Q: What surface of the target, a DUF1320 domain-containing protein, does this 64-residue minibinder cover?

Target: MTDRKYLPTLSELVDRLSIVQLKEVFISDHKEEYAQEISDIVHDIDAILSDENIILDGNTIRAIIVLSQMNLHIWHNESNYRKGIKDGNNLELTHGLNGIRNTAKNKIQETAGGRKDYKIDCLAAEFKDWDISWSA

Starting binder: SEEEEEEELRDDMYKFMEEKSDELTDENLEKIAEEFLELVEKYVDEDDFFENYLDFFDLVDYYR

Backbone model:
Amino acid sequence: MTDRKYLPTLSELVDRLSIVQLKEVFISDHKEEYAQEISDIVHDIDAILSDENIILDGNTIRAIIVLSQMNLHIWHNESNYRKGIKDGNNLELTHGLNGIRNTAKNKIQETAGGRKDYKIDCLAAEFKDWDISWSA
Amino acid sequence: SEEEEEEELRDDMYKFMEEKSDELTDENLEKIAEEFLELVEKYVDEDDFFENYLDFFDLVDYYR
Repeated sequence: MTDRKYLPTLSELVDRLSIVQLKEVFISDHKEEYAQEISDIVHDIDAILSDENIILDGNTIRAIIVLSQMNLHIWHNESNYRKGIKDGNNLELTHGLNGIRNTAKNKIQETAGGRKDYKIDCLAAEFKDWDISWSA
Repeated sequence: SEEEEEEELRDDMYKFMEEKSDELTDENLEKIAEEFLELVEKYVDEDDFFENYLDFFDLVDYYR
């Protein structure tokens, strides 16, 4: 057993998987490194699900989809901003989407039940144009 | 080491945002975001900024 200070939680691994998947697709360099990182993350997710007997229900799968959509939307918004495609609200949009991303991560982590060091609730989690029916 | 650089980057990010905490207004966020990314560039290649860019917004909410 490796003597590490802490290991990534399920929600952290899912979030990282979503991000590295974007890097593999959209960044022209280092594709072999990104593919290897994806393989390692998938392995570790499988290990957590098996070792802790976690069953992903539909609402958790839905939260994973929302998380991935938020990361993609933020990625696209930032890519446009850096290319000079600016509409004056890019930063506000990314800020709000990041709040929704964190809410989705918390929903995923609730299923895993792991350690209590979830991210601090962010005021931006209530981005007003993005009503999501989490409690349904 | 890589672990030491990650810890140093995290400490620098928190220190920078704490020093800017009184300036985290909507008017200033774009300028402060650019300064924050310049800090991150000392540790991380530009193609790998994405996670730290998200950290900026988490820290805005933390210190604001």

A: A mostly helical face, with nonpolar and aromatic side chains such as I19, I74, W75 and L91 among polar and charged ones. The binder meets it mainly through its third helix and the preceding loop. Every structure and binding effect described here is a computational prediction, not a measurement.

Q: The first round makes the binder substitutions L29R and D58E. L29 grazes the target's L91, and D58 hydrogen-bonds to its N98 and N102. What happens?

A: The variant ranks far lower than the start, with no reliable placement on the target. Glutamate may overreach the asparagines, but arginine could also be responsible.

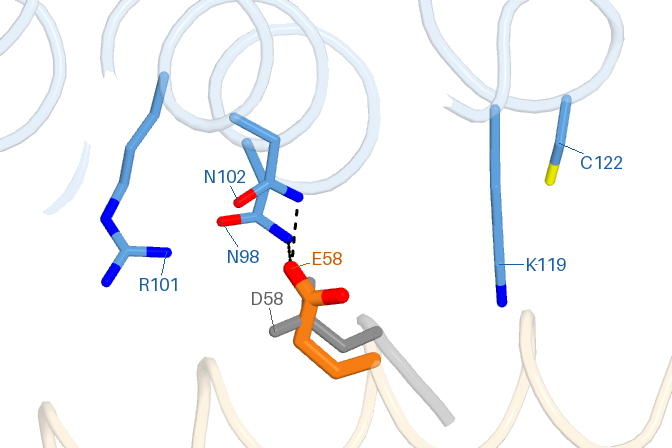
D58E near the target's N98, R101 and N102, with the old side chain gray, the new one orange and target residues blue. Here and below, any dashes link polar atoms that lie close in one sampled model; the discussion ignores those that don't recur across predictions.

Q: What about F50Y with Y62L? F50 rests against the target's I19, I74 and W75, while Y62 has no lasting contact.

A: Far lower, and the binder's position is uncertain. A hydroxyl may be unwelcome in that nonpolar patch, though the pairing leaves this unproven.

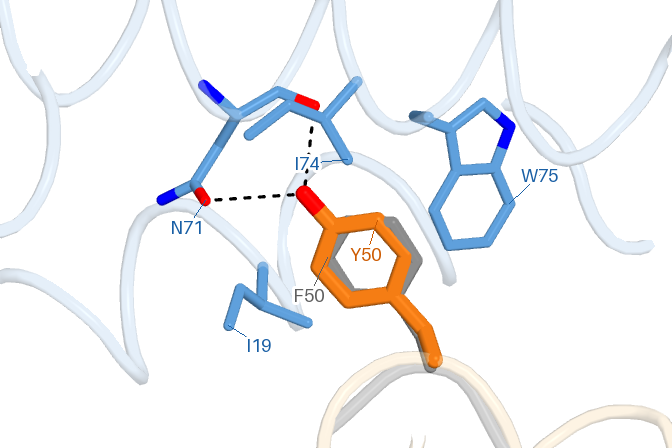
F50Y beside the target's I19, I74 and W75.

Q: E30, in the second helix, hydrogen-bonds to the target's Y81. How does E30L fare?

A: It ranks lower. Leucine lies against the target's L91 and E92 but cannot make that bond, and the added packing apparently fails to compensate.

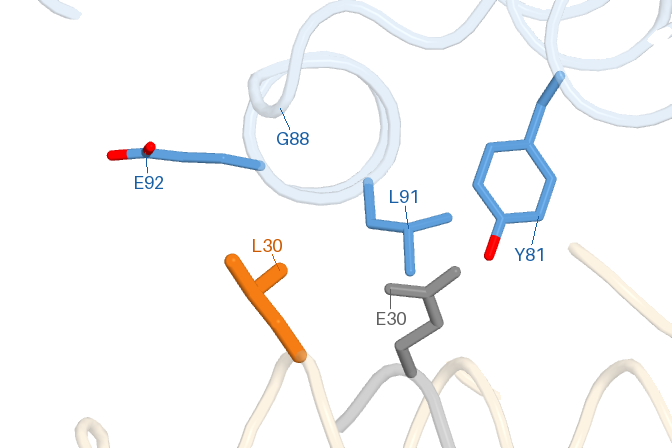
E30L with the target's Y81, L91 and E92.

Q: Next come E51L and D58F. E51 touches the target's I19 and forms a salt bridge with its K23; D58 bonds to its N98 and N102.

A: These rank far lower, without a trustworthy pose. Both remove a carboxylate from polar partners, so either could be costly.

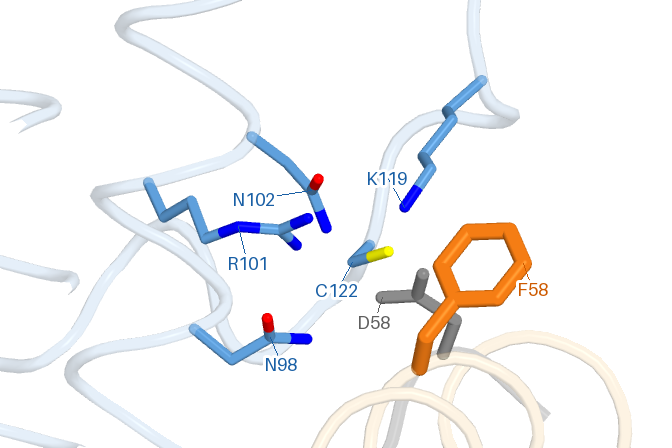
D58F, laid onto the earlier design's pose, near the target's N98 and N102.

Q: And A33L? This second-helix alanine only brushes the target's L91.

A: It ranks higher and becomes the working design. Leucine reaches the target's Y81 and L91, probably filling space that alanine leaves empty. The binder's Y53 also gains contact with the target's I74 and a hydrogen bond to its T94.

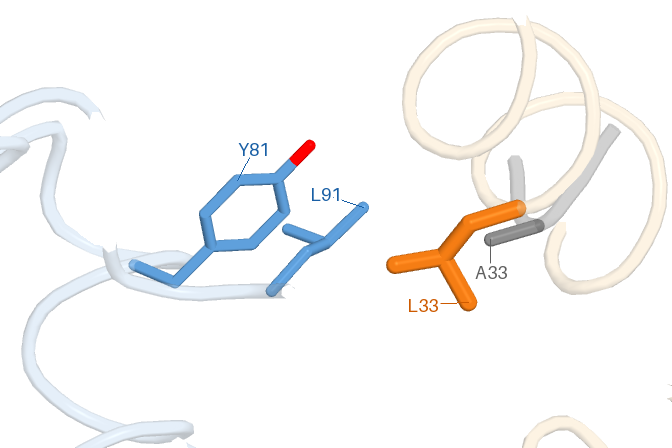
A33L with the target's Y81 and L91.

Q: Now L29N and E30H. L29 skims the target's L91, while E30 lies against and hydrogen-bonds to its Y81, and pairs with its K86.

A: The pair falls far below the working design. Asparagine makes no stable contact, and histidine touches only the target's L91. Losing the glutamate's polar links may contribute.

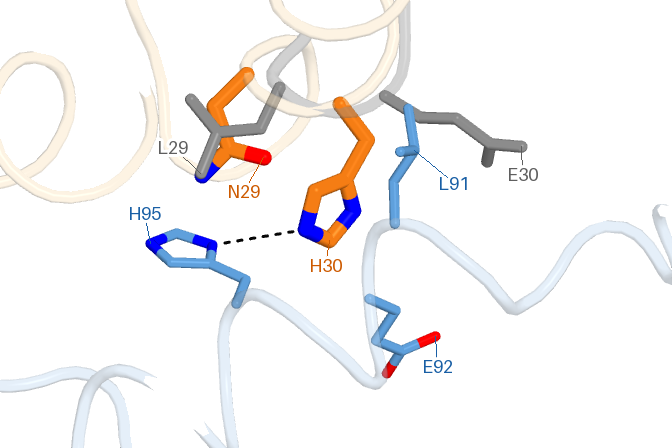
E30H and L29N near the target's L91, E92 and H95, with the old binder laid onto the new pose.

Q: What does D58H do alone, at the aspartate bonded to the target's N98 and N102?

A: It ranks far lower, and no dependable pose emerges. This isolates position 58: a short carboxylate seems to fit the two asparagines in a way the bulkier ring cannot.

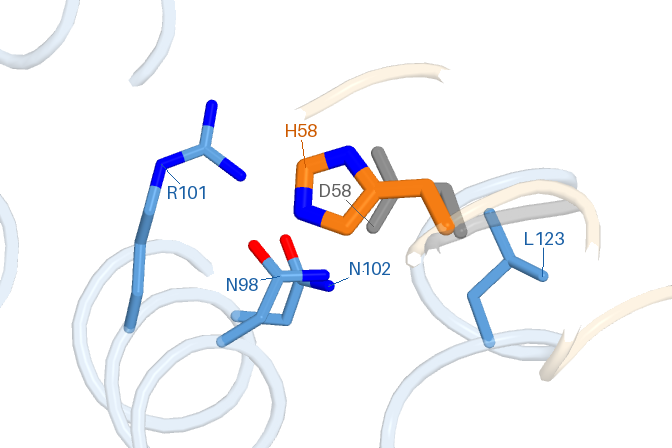
D58H, laid onto the earlier design's pose, by the target's N98, R101 and N102.

Q: How about D48E and L59Q? D48, in the loop, forms a salt bridge with the target's K23; L59 has no regular partner.

A: The ranking is about level, so neither is kept. Glutamate only grazes that lysine and glutamine stays free. The bridge may be dispensable, or offset by new second-helix contacts with the target's Y81 and L91.

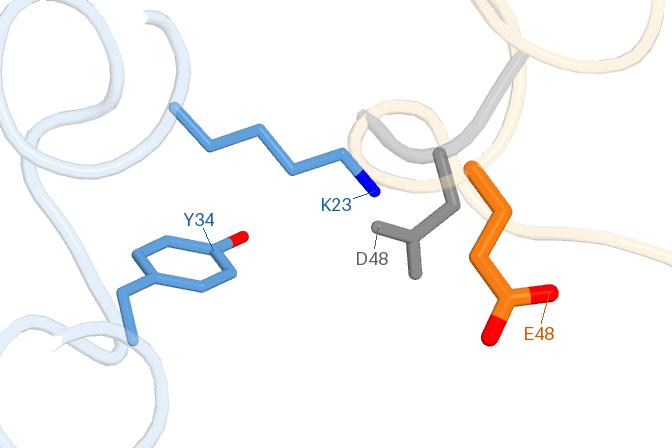
D48E beside the target's K23 and Y34.

Q: Then E46N with F50Q? E46 leans on the target's R82 through a salt bridge, and F50 covers its I19, I74 and W75.

A: Together they rank far lower. Asparagine lets go of the arginine, glutamine loses the target's I19, and the binder's E30 loses its partners too. A polar amide probably suits the patch poorly, though the causes are entangled.

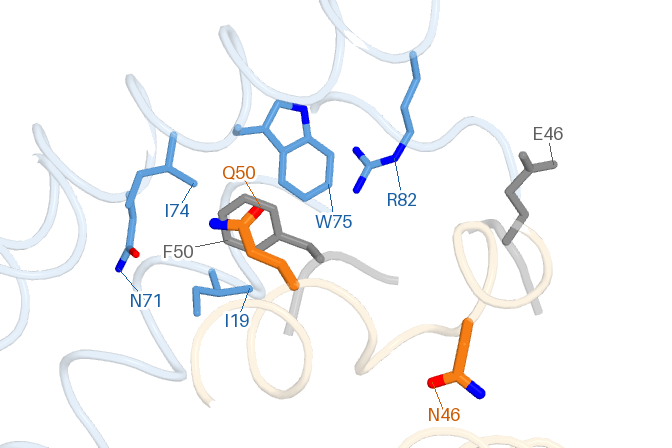
F50Q and E46N with the target's I19, I74, W75 and R82.

Q: Consider E51K and Y53Q. E51 meets the target's I19 and K23; Y53 spans its I74, E78 and T94, bonding to the last.

A: This variant lands far lower. Lysine holds nothing, plausibly repelled by the target's K23, and glutamine retains only its E78. Either loss could matter.

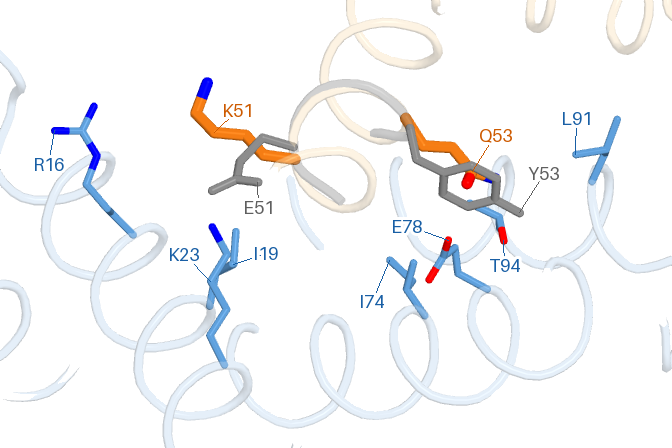
Y53Q and E51K near the target's K23, I74, E78 and T94.

Q: What of F49V and F57L? F49 sits against the target's R82, and F57 against its L91, T94, H95 and N98.

A: There is little change in rank, and the working design stands. Valine just reaches the target's E78, while leucine keeps all of F57's partners except L91. Neither ring appears essential. The binder's E30 also loses the target's Y81, so that bond is not always required.

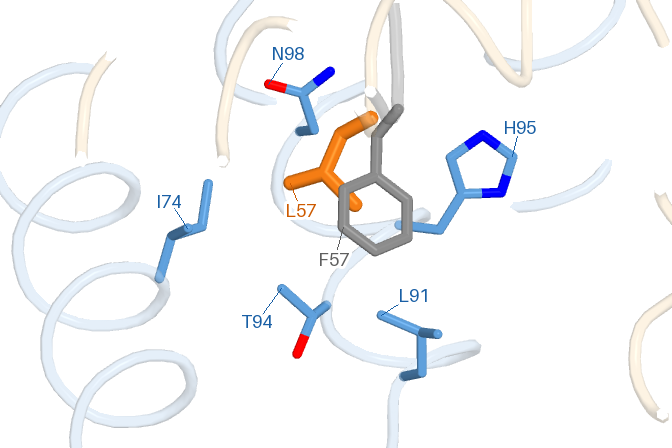
F57L with the target's L91, T94, H95 and N98.

Q: Y62 has no persistent target contact. What follows from Y62K?

A: It ranks about the same and is not adopted. Lysine finds no partner either. This tolerance points toward F50Y as the likelier problem in the second round.

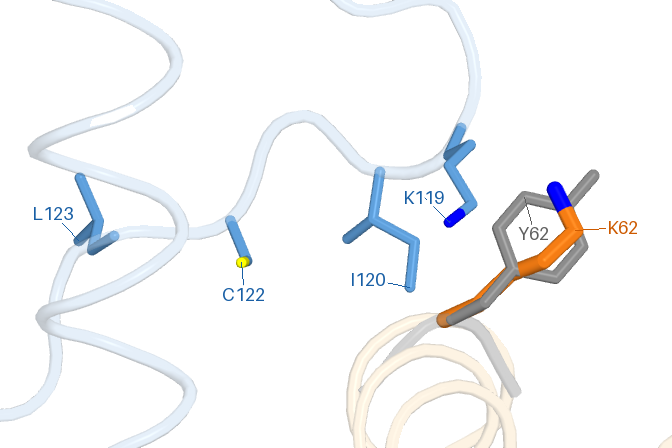
Y62K near the target's K119, C122 and L123.

Q: And E8K, at a first-helix position that doesn't touch the target?

A: The rank is essentially unchanged, so E8 stays. Lysine is also out of contact, presumably too distant for the charge reversal to matter.

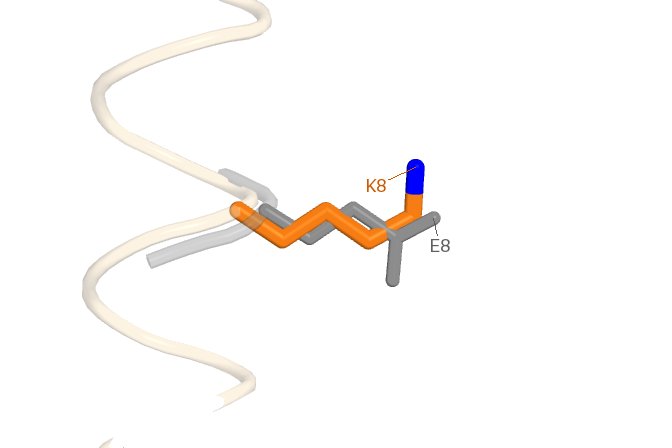
E8K, with no target residue close enough to draw.

Q: What happens with F50L and E51L? F50 contacts the target's I19, I74 and W75, and E51 its I19 and K23.

A: They rank far lower. Both leucines keep the nonpolar partners, but the salt bridge disappears and the binder's Y53 loses its hydrogen bond. The missing charge, a looser fit at 50, or both may be responsible.

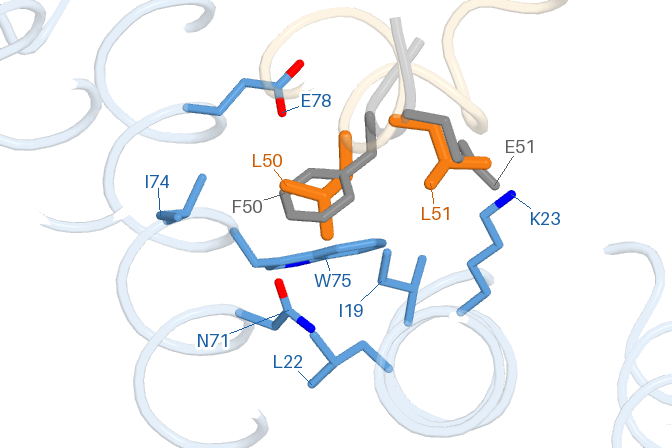
F50L and E51L beside the target's I19, K23, I74 and W75.

Q: Next are E46K and L54P. E46 pairs with the target's R82, and L54 nestles against its I74 and R101.

A: The result is far lower, with no credible placement. Lysine would face a like charge, and proline probably disrupts the third helix.

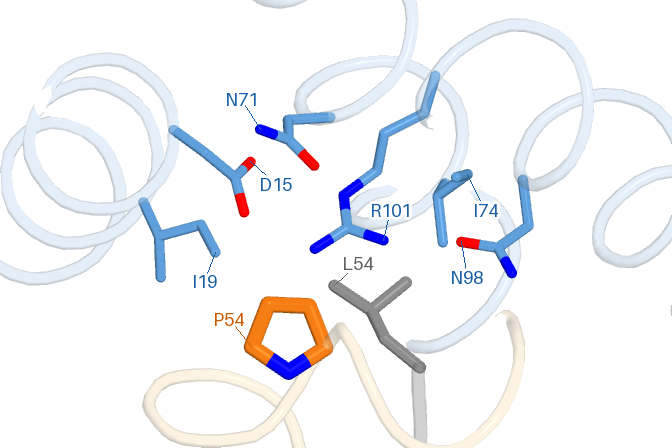
L54P, laid onto the earlier design's pose, near the target's I74 and R101.

Q: How do L29Q and F57Y compare? L29 lightly touches the target's L91, and F57 covers its L91, T94, H95 and N98.

A: They rank lower. Glutamine settles against the target's L91 and tyrosine keeps the same neighbors, so these contacts don't explain it. The binder's D48 does lose its salt bridge.

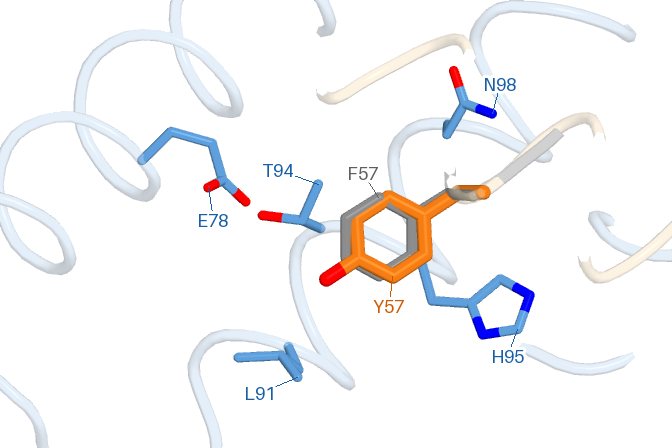
F57Y with the target's L91, T94, H95 and N98.

Q: And Y53L with D58K? Y53 contacts the target's I74, E78 and T94, and D58 its N98 and N102.

A: Far lower. Leucine loses the target's I74 and the bond to its T94, while lysine abandons the asparagines for its D117. The binder's L33 also comes away. The new salt bridge apparently cannot cover these losses.

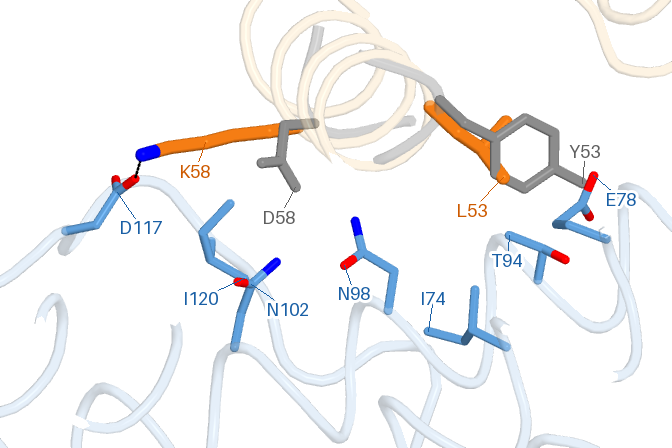
Y53L and D58K near the target's E78, T94, N98, N102 and D117.

Q: What about L37F and F49Y? L37 is just within reach of the target's R82, and F49 rests on it.

A: The pair ranks higher, and both join the working design. Phenylalanine has no stable target contact and tyrosine only skims the arginine, so their contacts leave the gain unexplained. The binder's D47 no longer sits near the target's like-charged D29, but that also happens in lower-ranked variants.

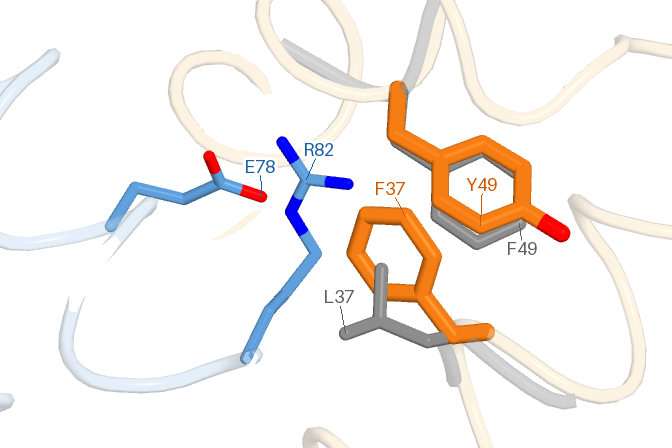
F49Y and L37F by the target's E78 and R82.

Q: Now L33F and D61W. L33 lies against the target's Y81 and L91, and D61 hydrogen-bonds to its H95.

A: They rank far below the working design. Phenylalanine keeps the same partners. Tryptophan trades the histidine bond for packing on the target's H95, D121 and L123 and a bond to the D121 backbone. Either ring may be too bulky despite the added contact.

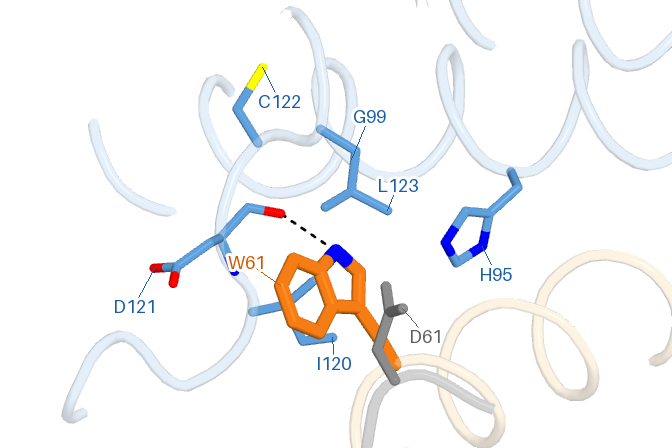
D61W with the target's H95, D121 and L123.

Q: Which design is best overall?

A: The one carrying A33L, L37F and F49Y, which ranks far higher than the start and has a confidently predicted interface.

Final binder: SEEEEEEELRDDMYKFMEEKSDELTDENLEKILEEFFELVEKYVDEDDYFENYLDFFDLVDYYR

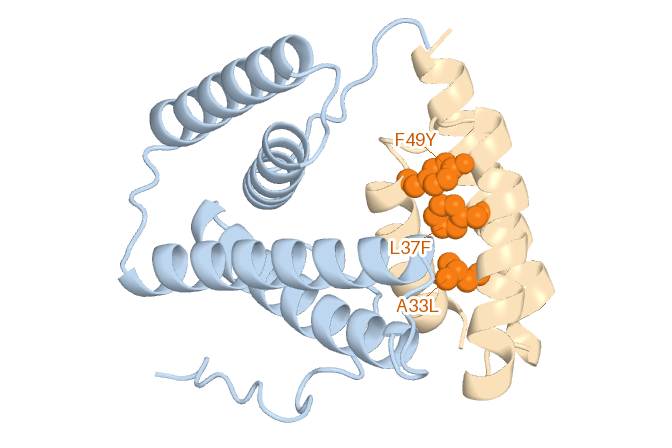
The final complex, with the target pale blue, the binder pale orange and side chains that differ from the start as orange spheres.

Q: What does this target want from a binder?

A: The predictions favor an intact third helix with nonpolar side chains at its center: F50 on the target's I19, I74 and W75, Y53 on its I74, E78 and T94, L54 on its I74 and R101, and phenylalanine or perhaps leucine at 57 near its H95. From the second helix, leucine at 33 suits the target's Y81 and L91. F37 and Y49 are favored as a pair.

Around these, the predictions favor acidic residues: D58 for the target's N98 and N102, E30 for its Y81 and K86, E51 for its R16 and K23, and D61 for its H95. Binder positions 8 and 62 tolerate lysine. They disfavor replacing D58 or putting leucine at 30, both shown by single substitutions. On the less certain evidence of pairs, they also disfavor replacing F50, E51 or Y53, proline at 54, and added bulk at 33 and 61.